# Designing a nanobody against acyl carrier protein

The target is acyl carrier protein: MNEQEIFEKVQTIISEQLGVDKSQVTKDANFANDLGADSLDTVELVMAIEEAFNIEIPDDAAEQISNLQQAVDFISQKVAA

The starting nanobody, numbered sequentially along its chain: QVQLVESGGGLVQAGGSLRLSCTASGRTISDYDVAWFRQAPGKERDRVSAIYARGGRTWYHDSVKGRFTISRDNAKNTVYLQMNSLKPEDTAVYYCAAVLASPSGGGFGRAYWGQGTQVTVSS

Folding the sequences together gives this model.
């Protein structure tokens, strides 16, 4: 799975989980500040991503992911390994 | 650091009641947003109810409104889910999750999960 495919899949997950239009889910949009995610929304986002890519996101990595591009970067490293 | 233990699950007839408990150790539960999730076989884990650290605001999924009540007892370091008028579709493993309120910088917050407690509602 290439980076563009990962980007689009994660963008869709974020759009669906937060109830925002895909056009609002830009690579730099902050989940909380720009997209309105609360703490529990982020738990659901992590679970949805882990399931979609069959990966595990460690807690300290999760704390560093606040936008779409950061999520894509983490997933790309994880699936390439 | 916070450890969560759920209890109070079991087998109950439709129309019955159960009270689930989520007891925290290591940290004070009052600093956390706490939610109950449930996962039925073959389904994703869905948020059922939440109680927020700030202001004590509560939230309920539409399928449980009026039947379930979430509460917090800070002296016992415990969050409760009172489940009344139970239906077979409420059958699931129930998990409590805790996240420190307002993740800094907008990142994914660190979630702490219990092991889950089975609730089975027979008709």
């Amino acid at each position: 799975m290439n980076e563009q495919e990962i980007f689009e899949k994660v963008q869709t997950i974020i759009s669906e989980q937060l109830g925002v239009d895909k056009s609002q889910v830009t690579k730099d949009a902050n989940f909380a500040n720009d997209l309105g995610a609360d703490s529990l929304d982020t738990v659901e986002l992590v679970m949805a991503i882990e399931e979609a890519f069959n990966i595990e996101i460690p807690d300290d990595a999760a704390e560093q992911i606040s936008n779409l591009q950061q999520a894509v970067d983490f997933i790309s490293q994880k699936v390439a390994a | 650091q916070v450890q969560l233990v759920e209890s109070g699950g079991g087998l109950v007839q439709a129309g019955g009641s159960l009270r689930l408990s989520c007891t925290a150790s290591g940290r004070t539960i009052s600093d956390y947003d706490v939610a109950w999730f449930r996962q039925a076989p073959g389904k994703e884990r869905d948020r059922v109810s939440a109680i927020y650290a700030r202001g004590g605001r509560t939230w309920y999924h539409d399928s449980v409104k009026g039947r379930f009540t979430i509460s917090r007892d800070n002296a016992k370091n415990t969050v409760y889910l009172q489940m009344n008028s139970l239906k077979p579709e409420d059958t699931a493993v129930y998990y409590c999750a805790a996240v420190l309120a307002s993740p800094s910088g907008g990142g994914f917050g660190r979630a702490y999960w219990g092991q889950g407690t089975q609730v089975t509602v027979s008709s």

Every structure and outcome here is a computed prediction, and none comes from a binding experiment.

## The Leu40 patch and the CDR3 glycines

What does A50L/G106Q do to the starting design, our first template? The variant ranks worse. In the template, CDR2's Ala50 only grazes the target's Leu40, and CDR3's Gly106 lies lightly against target residues including Asn30 and Ala32. With both enlarged, the nanobody cannot be placed reliably. Crowding is plausible, but either swap could be responsible.

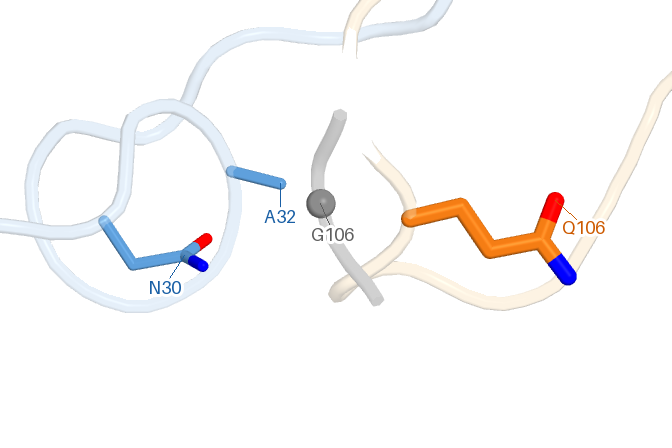
G106Q near the target's Asn30 and Ala32, with the old side chain in gray, the new one in orange and target residues in blue. In every panel, a dashed line is a polar contact in that particular model; the text goes by what most predictions agree on, which may be fewer bonds.

How do two aromatic rings fare, in A35F/G105Y? This trial also scores below the template. Ala35, in CDR1, rests against the target's Leu40, while Gly105 skims its Asn30 and Ser66. The variant has no trustworthy pose, so we can only suspect that one or both rings lack room.

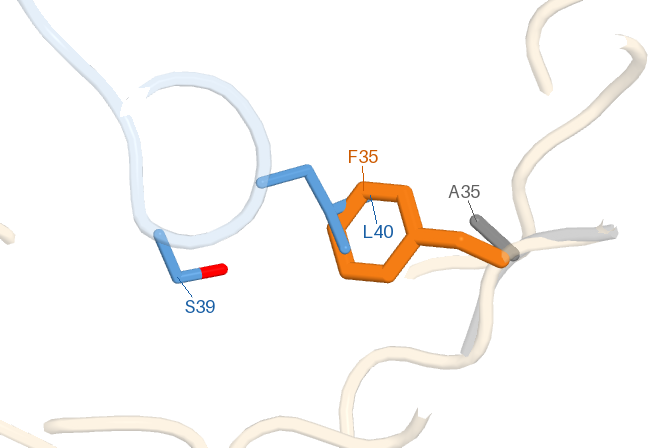
A35F beside the target's Ser39 and Leu40, with the variant laid onto the earlier design's pose.

What about Y52P/G107Q? The ranking is about the same, and the template stays. Tyr52 hydrogen-bonds to the target's Asp38 and leans on Leu40, whereas proline makes no consistent contact. Gln107 lies against the target's Glu63 and forms a backbone hydrogen bond to Thr42, both of which glycine only brushed. The loss and gain may offset each other.

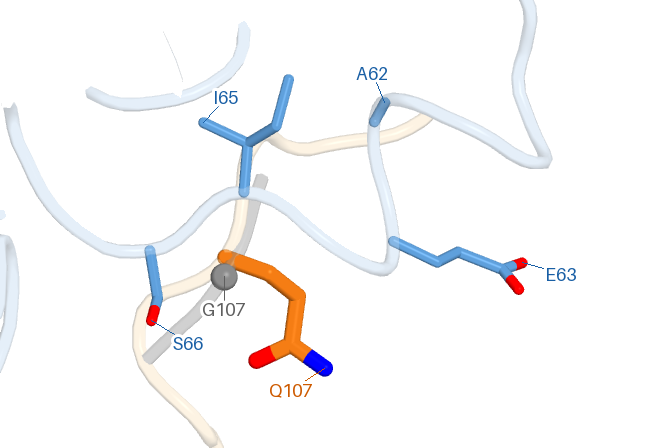
G107Q beside the target's Ala62, Glu63, Ile65 and Ser66.

## The CDR3 pocket and its acidic rim

Does F108L/R110Y change the ranking? It comes out about level, so neither swap is kept. Phe108 sits in a largely hydrophobic target pocket formed by Phe31, Thr42, Leu45, Val46, Ile49, Ala62 and Ile65. Leucine keeps all of these but Ile49, along with the backbone hydrogen bonds to Ala62 and Ile65. Tyr110 still touches the target's Asp59 but, being neutral, gives up arginine's salt bridges to Asp59 and Glu63.

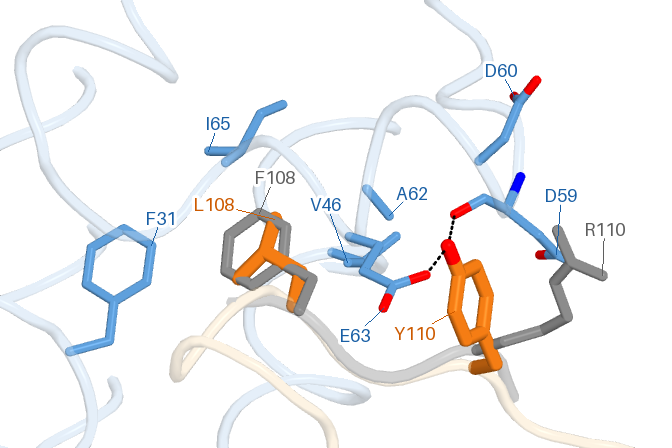
F108L/R110Y among target residues including Phe31, Val46, Asp59 and Glu63.

What happens with G107S alone? It scores about the same, and the template is unchanged. Where glycine made only glancing contact, serine rests against the target's Glu63 and Ser66 and hydrogen-bonds to the Glu63 backbone. An extra hydrogen bond need not bring a gain, perhaps because water serves an exposed group just as well.

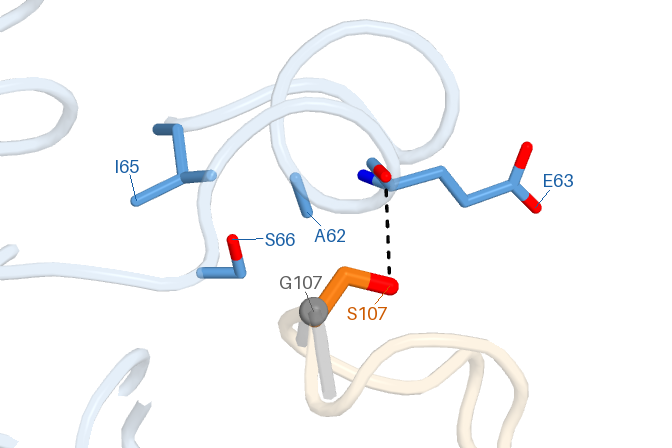
G107S next to the target's Ala62, Glu63, Ile65 and Ser66.

How does G109K/R110K compare? It ranks better and becomes the template. Lys109 keeps glycine's backbone hydrogen bond to the target's Thr42. Lys110 trades arginine's salt bridge with Glu63 for one with Glu50, keeps the one with Asp59, lies against Val46 and hydrogen-bonds to the Ile57 backbone. The binder's Val99 also picks up the target's Leu40 and Val43, though a few other nonpolar contacts lapse. Lysine's flexible chain seems suited to this acidic rim, but the two swaps share the result.

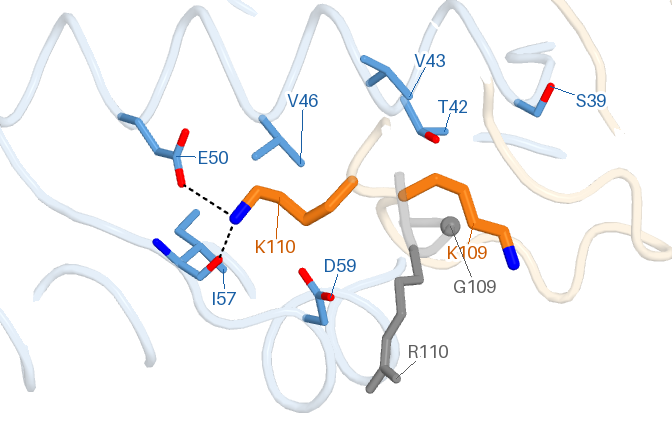
G109K/R110K with target residues including Thr42, Val46, Glu50, Ile57 and Asp59.

And A50G/K110R, which restores the arginine? The pair scores below the template and is dropped. Gly50 grazes the target's Leu40 much as alanine did. Arg110 holds the salt bridge to Asp59 but loses Glu50, Val46 and the Ile57 backbone, and the binder's Val99 lets go of Leu40 and Val43. This hints that positive charge alone is not enough at 110, although Gly50 may contribute.

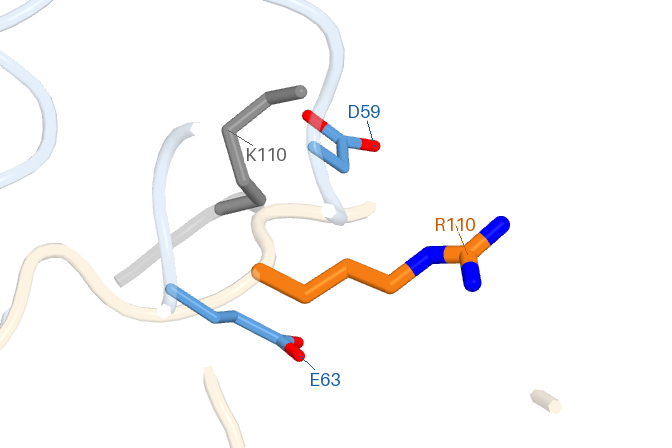
K110R near the target's Asp59 and Glu63, with the old binder laid onto the new pose.

## Position 33 in CDR1 and the tip of CDR3

Where does D33R/G106V land? It ranks far worse, and the modelled complex is too uncertain to read. In the template, the binder's Asp33 hydrogen-bonds to the target's Ser39, and Gly106 passes close to the target's surface. Arginine might seem natural against an acidic protein, but its length may not fit here. The branched valine could equally be the obstacle.

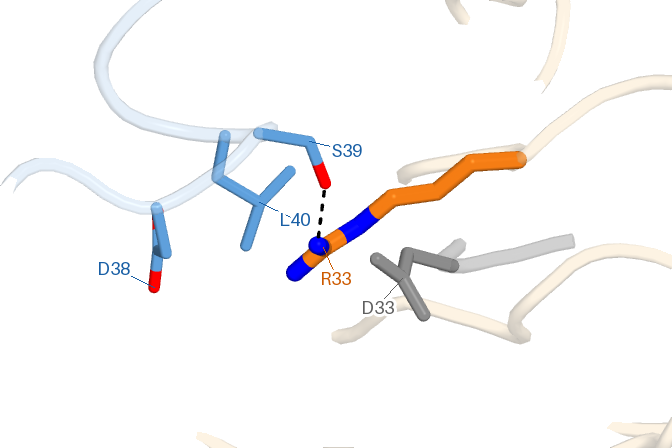
D33R near the target's Asp38, Ser39 and Leu40.

What does F108L do by itself? This time it scores far above the template and is carried forward. Leucine gives up the target's Ile49, gains Thr42, and preserves the other pocket contacts and the backbone hydrogen bonds. Lys110 even loses its salt bridge to the target's Asp59. These shifts hardly explain so large a gain, though the smaller side chain may sit more comfortably in the pocket.

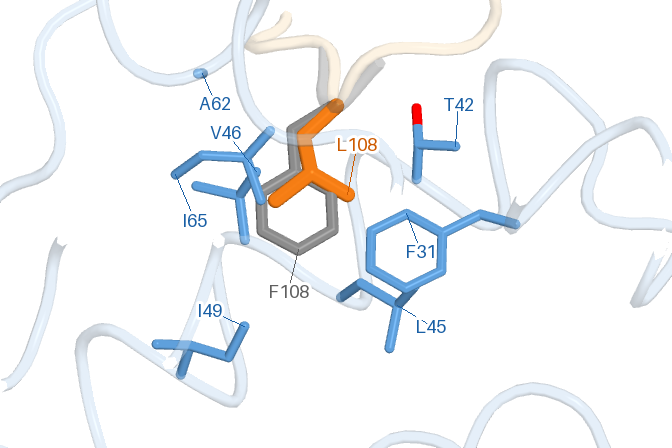
F108L among the target's Phe31, Thr42, Leu45, Val46, Ile49, Ala62 and Ile65.

How is D33Y received? The design falls far below the template. The binder's Asp33 hydrogen-bonds to the target's Ser39 and touches Leu40, while tyrosine merely leans on Ser39. Nearby, Tyr52 no longer nestles against the target's Asp38 and Leu40, and Val99 loses Leu40. This single swap suggests that the short acidic side chain lets the whole patch fit together.

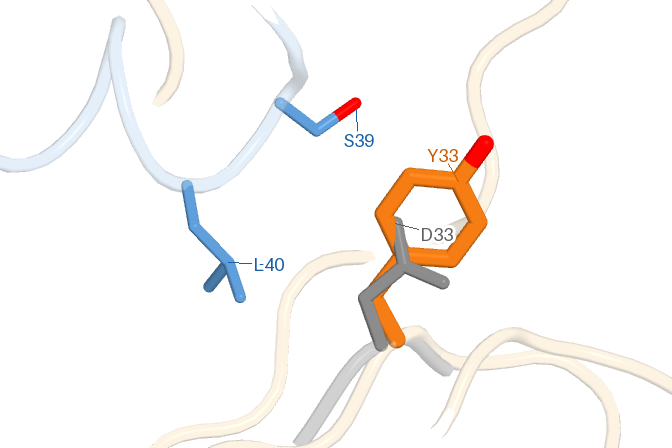
D33Y beside the target's Ser39 and Leu40.

What if K109G/K110R returns both positions to their starting residues? The result ranks far worse, so the lysines stay. Gly109 still makes the backbone hydrogen bond to the target's Thr42. Arg110 pairs with Asp59 but loses lysine's links to Glu50, Val46 and the Ile57 backbone. Leu108 alone therefore cannot account for the template's standing, and the visible difference lies mostly at 110.

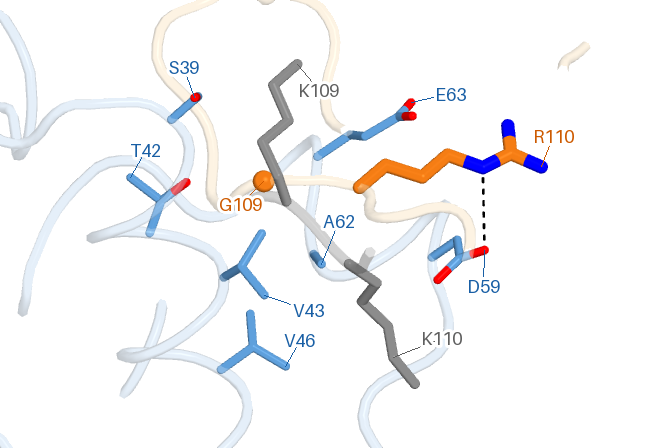
K109G/K110R with target residues including Thr42, Val46, Asp59 and Glu63.

How does G107T/K110P turn out? It scores below the template. Thr107 makes firmer contact than glycine with the target's Glu63 and Ile65. Pro110 touches Asp59 and Glu63, but it can supply neither the salt bridge to Glu50 nor the hydrogen bond to Ile57. Lys109 also loses its backbone bond to the target's Thr42. Proline is the likelier cause, though it is not tested alone.

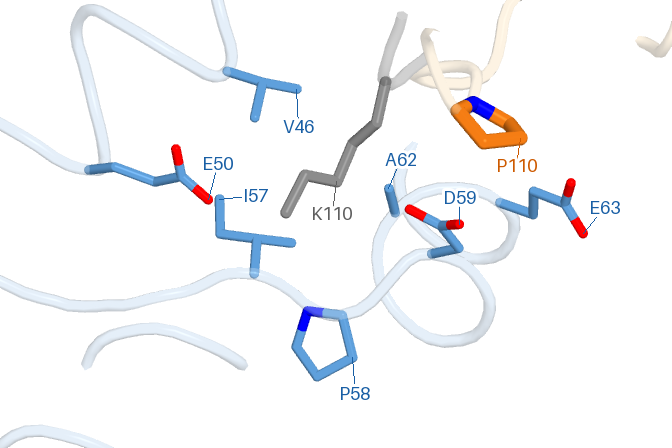
K110P near target residues including Val46, Glu50, Ile57 and Asp59.

What comes of D33S/K110D? The variant ranks far worse and has no dependable placement on the target. Serine removes the carboxylate that faced the target's Ser39, and aspartate puts a negative charge where lysine met Glu50 and Asp59. Repulsion is a reasonable guess, but the swap at 33 could matter too.

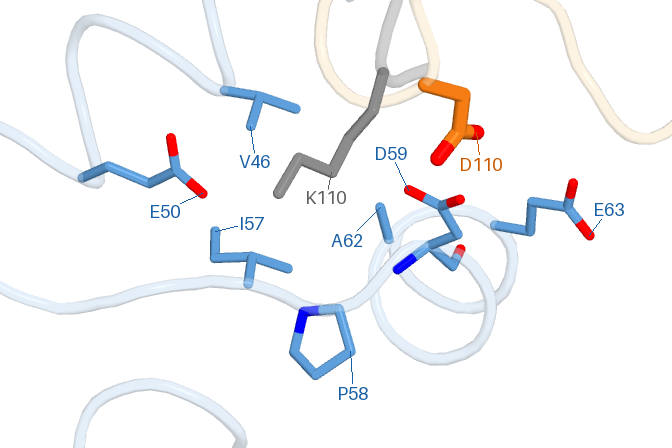
K110D near the target's Glu50, Ile57 and Asp59, with the variant laid onto the earlier design's pose.

## Along CDR3, from Val99 to Lys109

How does G107S fare now that Leu108 and both lysines are present? It ranks better and joins the template. Serine settles against the target's Glu63, which glycine only skimmed, and the framework's Phe37 regains the target's Met47. The hydrogen bond from its earlier trial is absent, so the contacts explain little. Serine may steady the loop, and its value appears to depend on its neighbours.

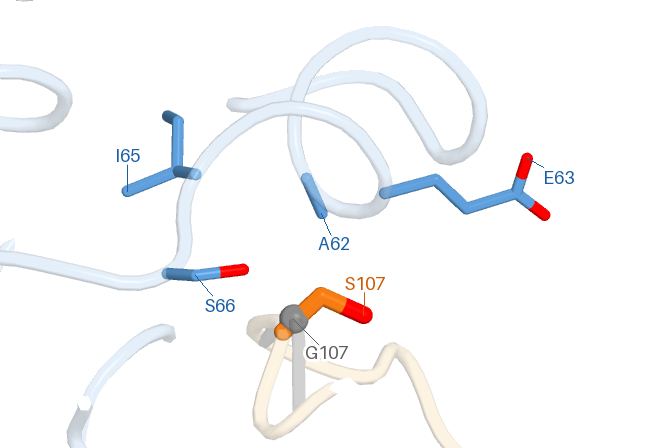
G107S beside the target's Ala62, Glu63, Ile65 and Ser66.

Does S107Y make a difference? It ranks about the same, and serine stays. Tyrosine extends the contact from the target's Glu63 across Gln64, Ile65 and Ser66. There is evidently room for a ring here, but covering more of this mostly polar surface brings no predicted benefit.

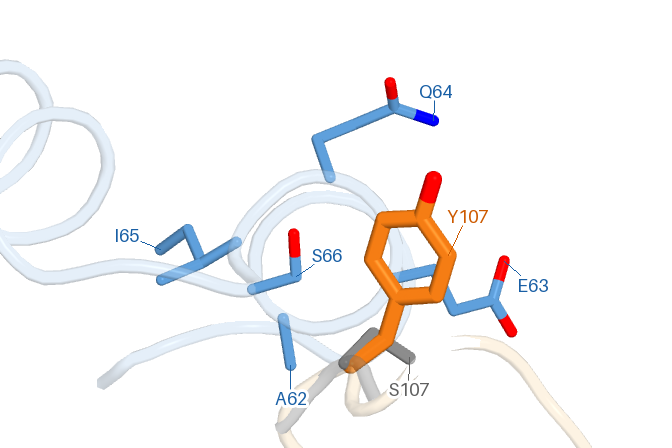
S107Y with the target's Ala62, Glu63, Gln64, Ile65 and Ser66.

What do two prolines do, in G105P/G106P? The variant scores level with the template and is not kept. Gly105 made backbone hydrogen bonds to the target's Asn30 and Ser66, whereas Pro105 lies against Ala32, Asp38, Ser39 and Thr42. Pro106 just grazes Ser66. The binder's Ser104 gains a hydrogen bond to the target's Asn33, while the binder's Asp33 loses its bond to Ser39. The loop seems to swap one arrangement for a comparable one.

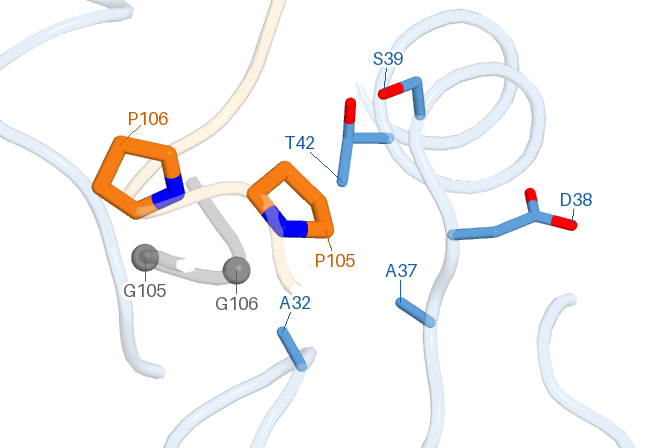
G105P/G106P near the target's Ala32, Asp38, Ser39 and Thr42, with the old binder laid onto the new pose.

How does V99Y/K109R rank? Worse than the template. Tyr99 keeps valine's contacts with the target's Ser39, Leu40 and Val43 and adds a hydrogen bond to Ser39. Arg109 touches Val43 and forms a salt bridge with Glu63, but the backbone bond to Thr42 goes. The binder's Tyr52 also loses its hold on the target's Asp38 and Leu40. The new interactions may not repay those losses, and neither swap can be singled out.

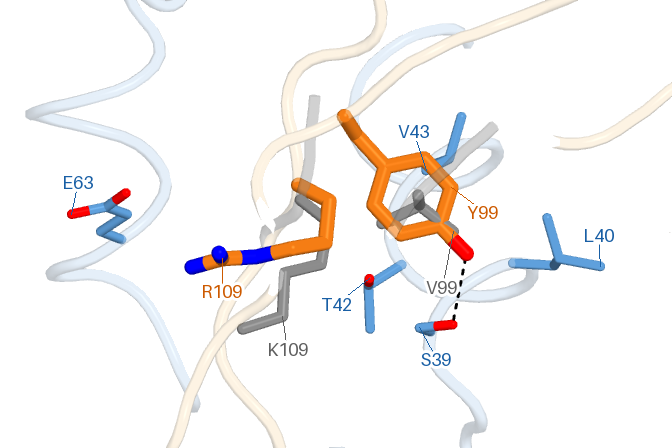
V99Y/K109R with the target's Ser39, Leu40, Thr42, Val43 and Glu63.

What does G106P do without a proline beside it? It scores below the template. Like glycine, proline makes only faint contact around the target's Asn30, Ala32 and Ser66, but neighbouring Gly105 loses its backbone hydrogen bond to Asn30. A rigid residue may disturb this turn, with no new contacts from Pro105 to compensate.

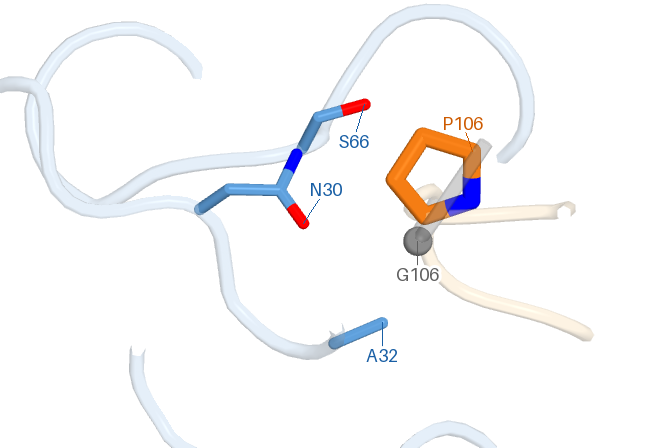
G106P near the target's Asn30, Ala32 and Ser66.

## What acyl carrier protein wants from a binder

The best design carries G107S/F108L/G109K/R110K. It ranks far better than the start, and its interface is predicted with confidence.

Its sequence is: QVQLVESGGGLVQAGGSLRLSCTASGRTISDYDVAWFRQAPGKERDRVSAIYARGGRTWYHDSVKGRFTISRDNAKNTVYLQMNSLKPEDTAVYYCAAVLASPSGGSLKKAYWGQGTQVTVSS

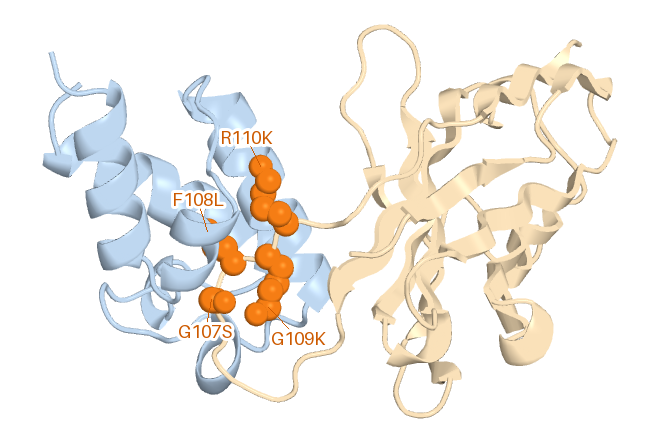
The whole final complex, with the target in pale blue, the binder in pale orange and the side chains that differ from the start as orange spheres.

The predictions favor a CDR3 that places a medium-sized hydrophobic residue at 108, in the target pocket around Phe31, Leu45 and Val46, with backbone hydrogen bonds to Ala62 and Ile65. Leucine outranks phenylalanine there when lysines occupy 109 and 110. Those lysines are favored as a pair, with 109 keeping its backbone bond to the target's Thr42 and 110 reaching Glu50 and the Ile57 backbone. In that setting, serine and tyrosine serve about equally at 107.

Around the target's Asp38, Ser39 and Leu40, the predictions favor keeping the binder's short, acidic Asp33, along with Tyr52, Val99 and the small alanines at 35 and 50. The framework, never varied here, adds Arg47's salt bridges to the target's Asp41 and Glu44, while Phe37, Arg45 and Trp113 cover its Met47.

The clearest swaps to avoid are tyrosine at 33 and a lone proline at 106. Bulk at 35, 50, 105 or 106 and a negative charge at 110 are also suspect, though that evidence comes from paired swaps. Throughout, the predictions favor side chains that fit while preserving their neighbours' interactions, and added contact alone is a poor guide.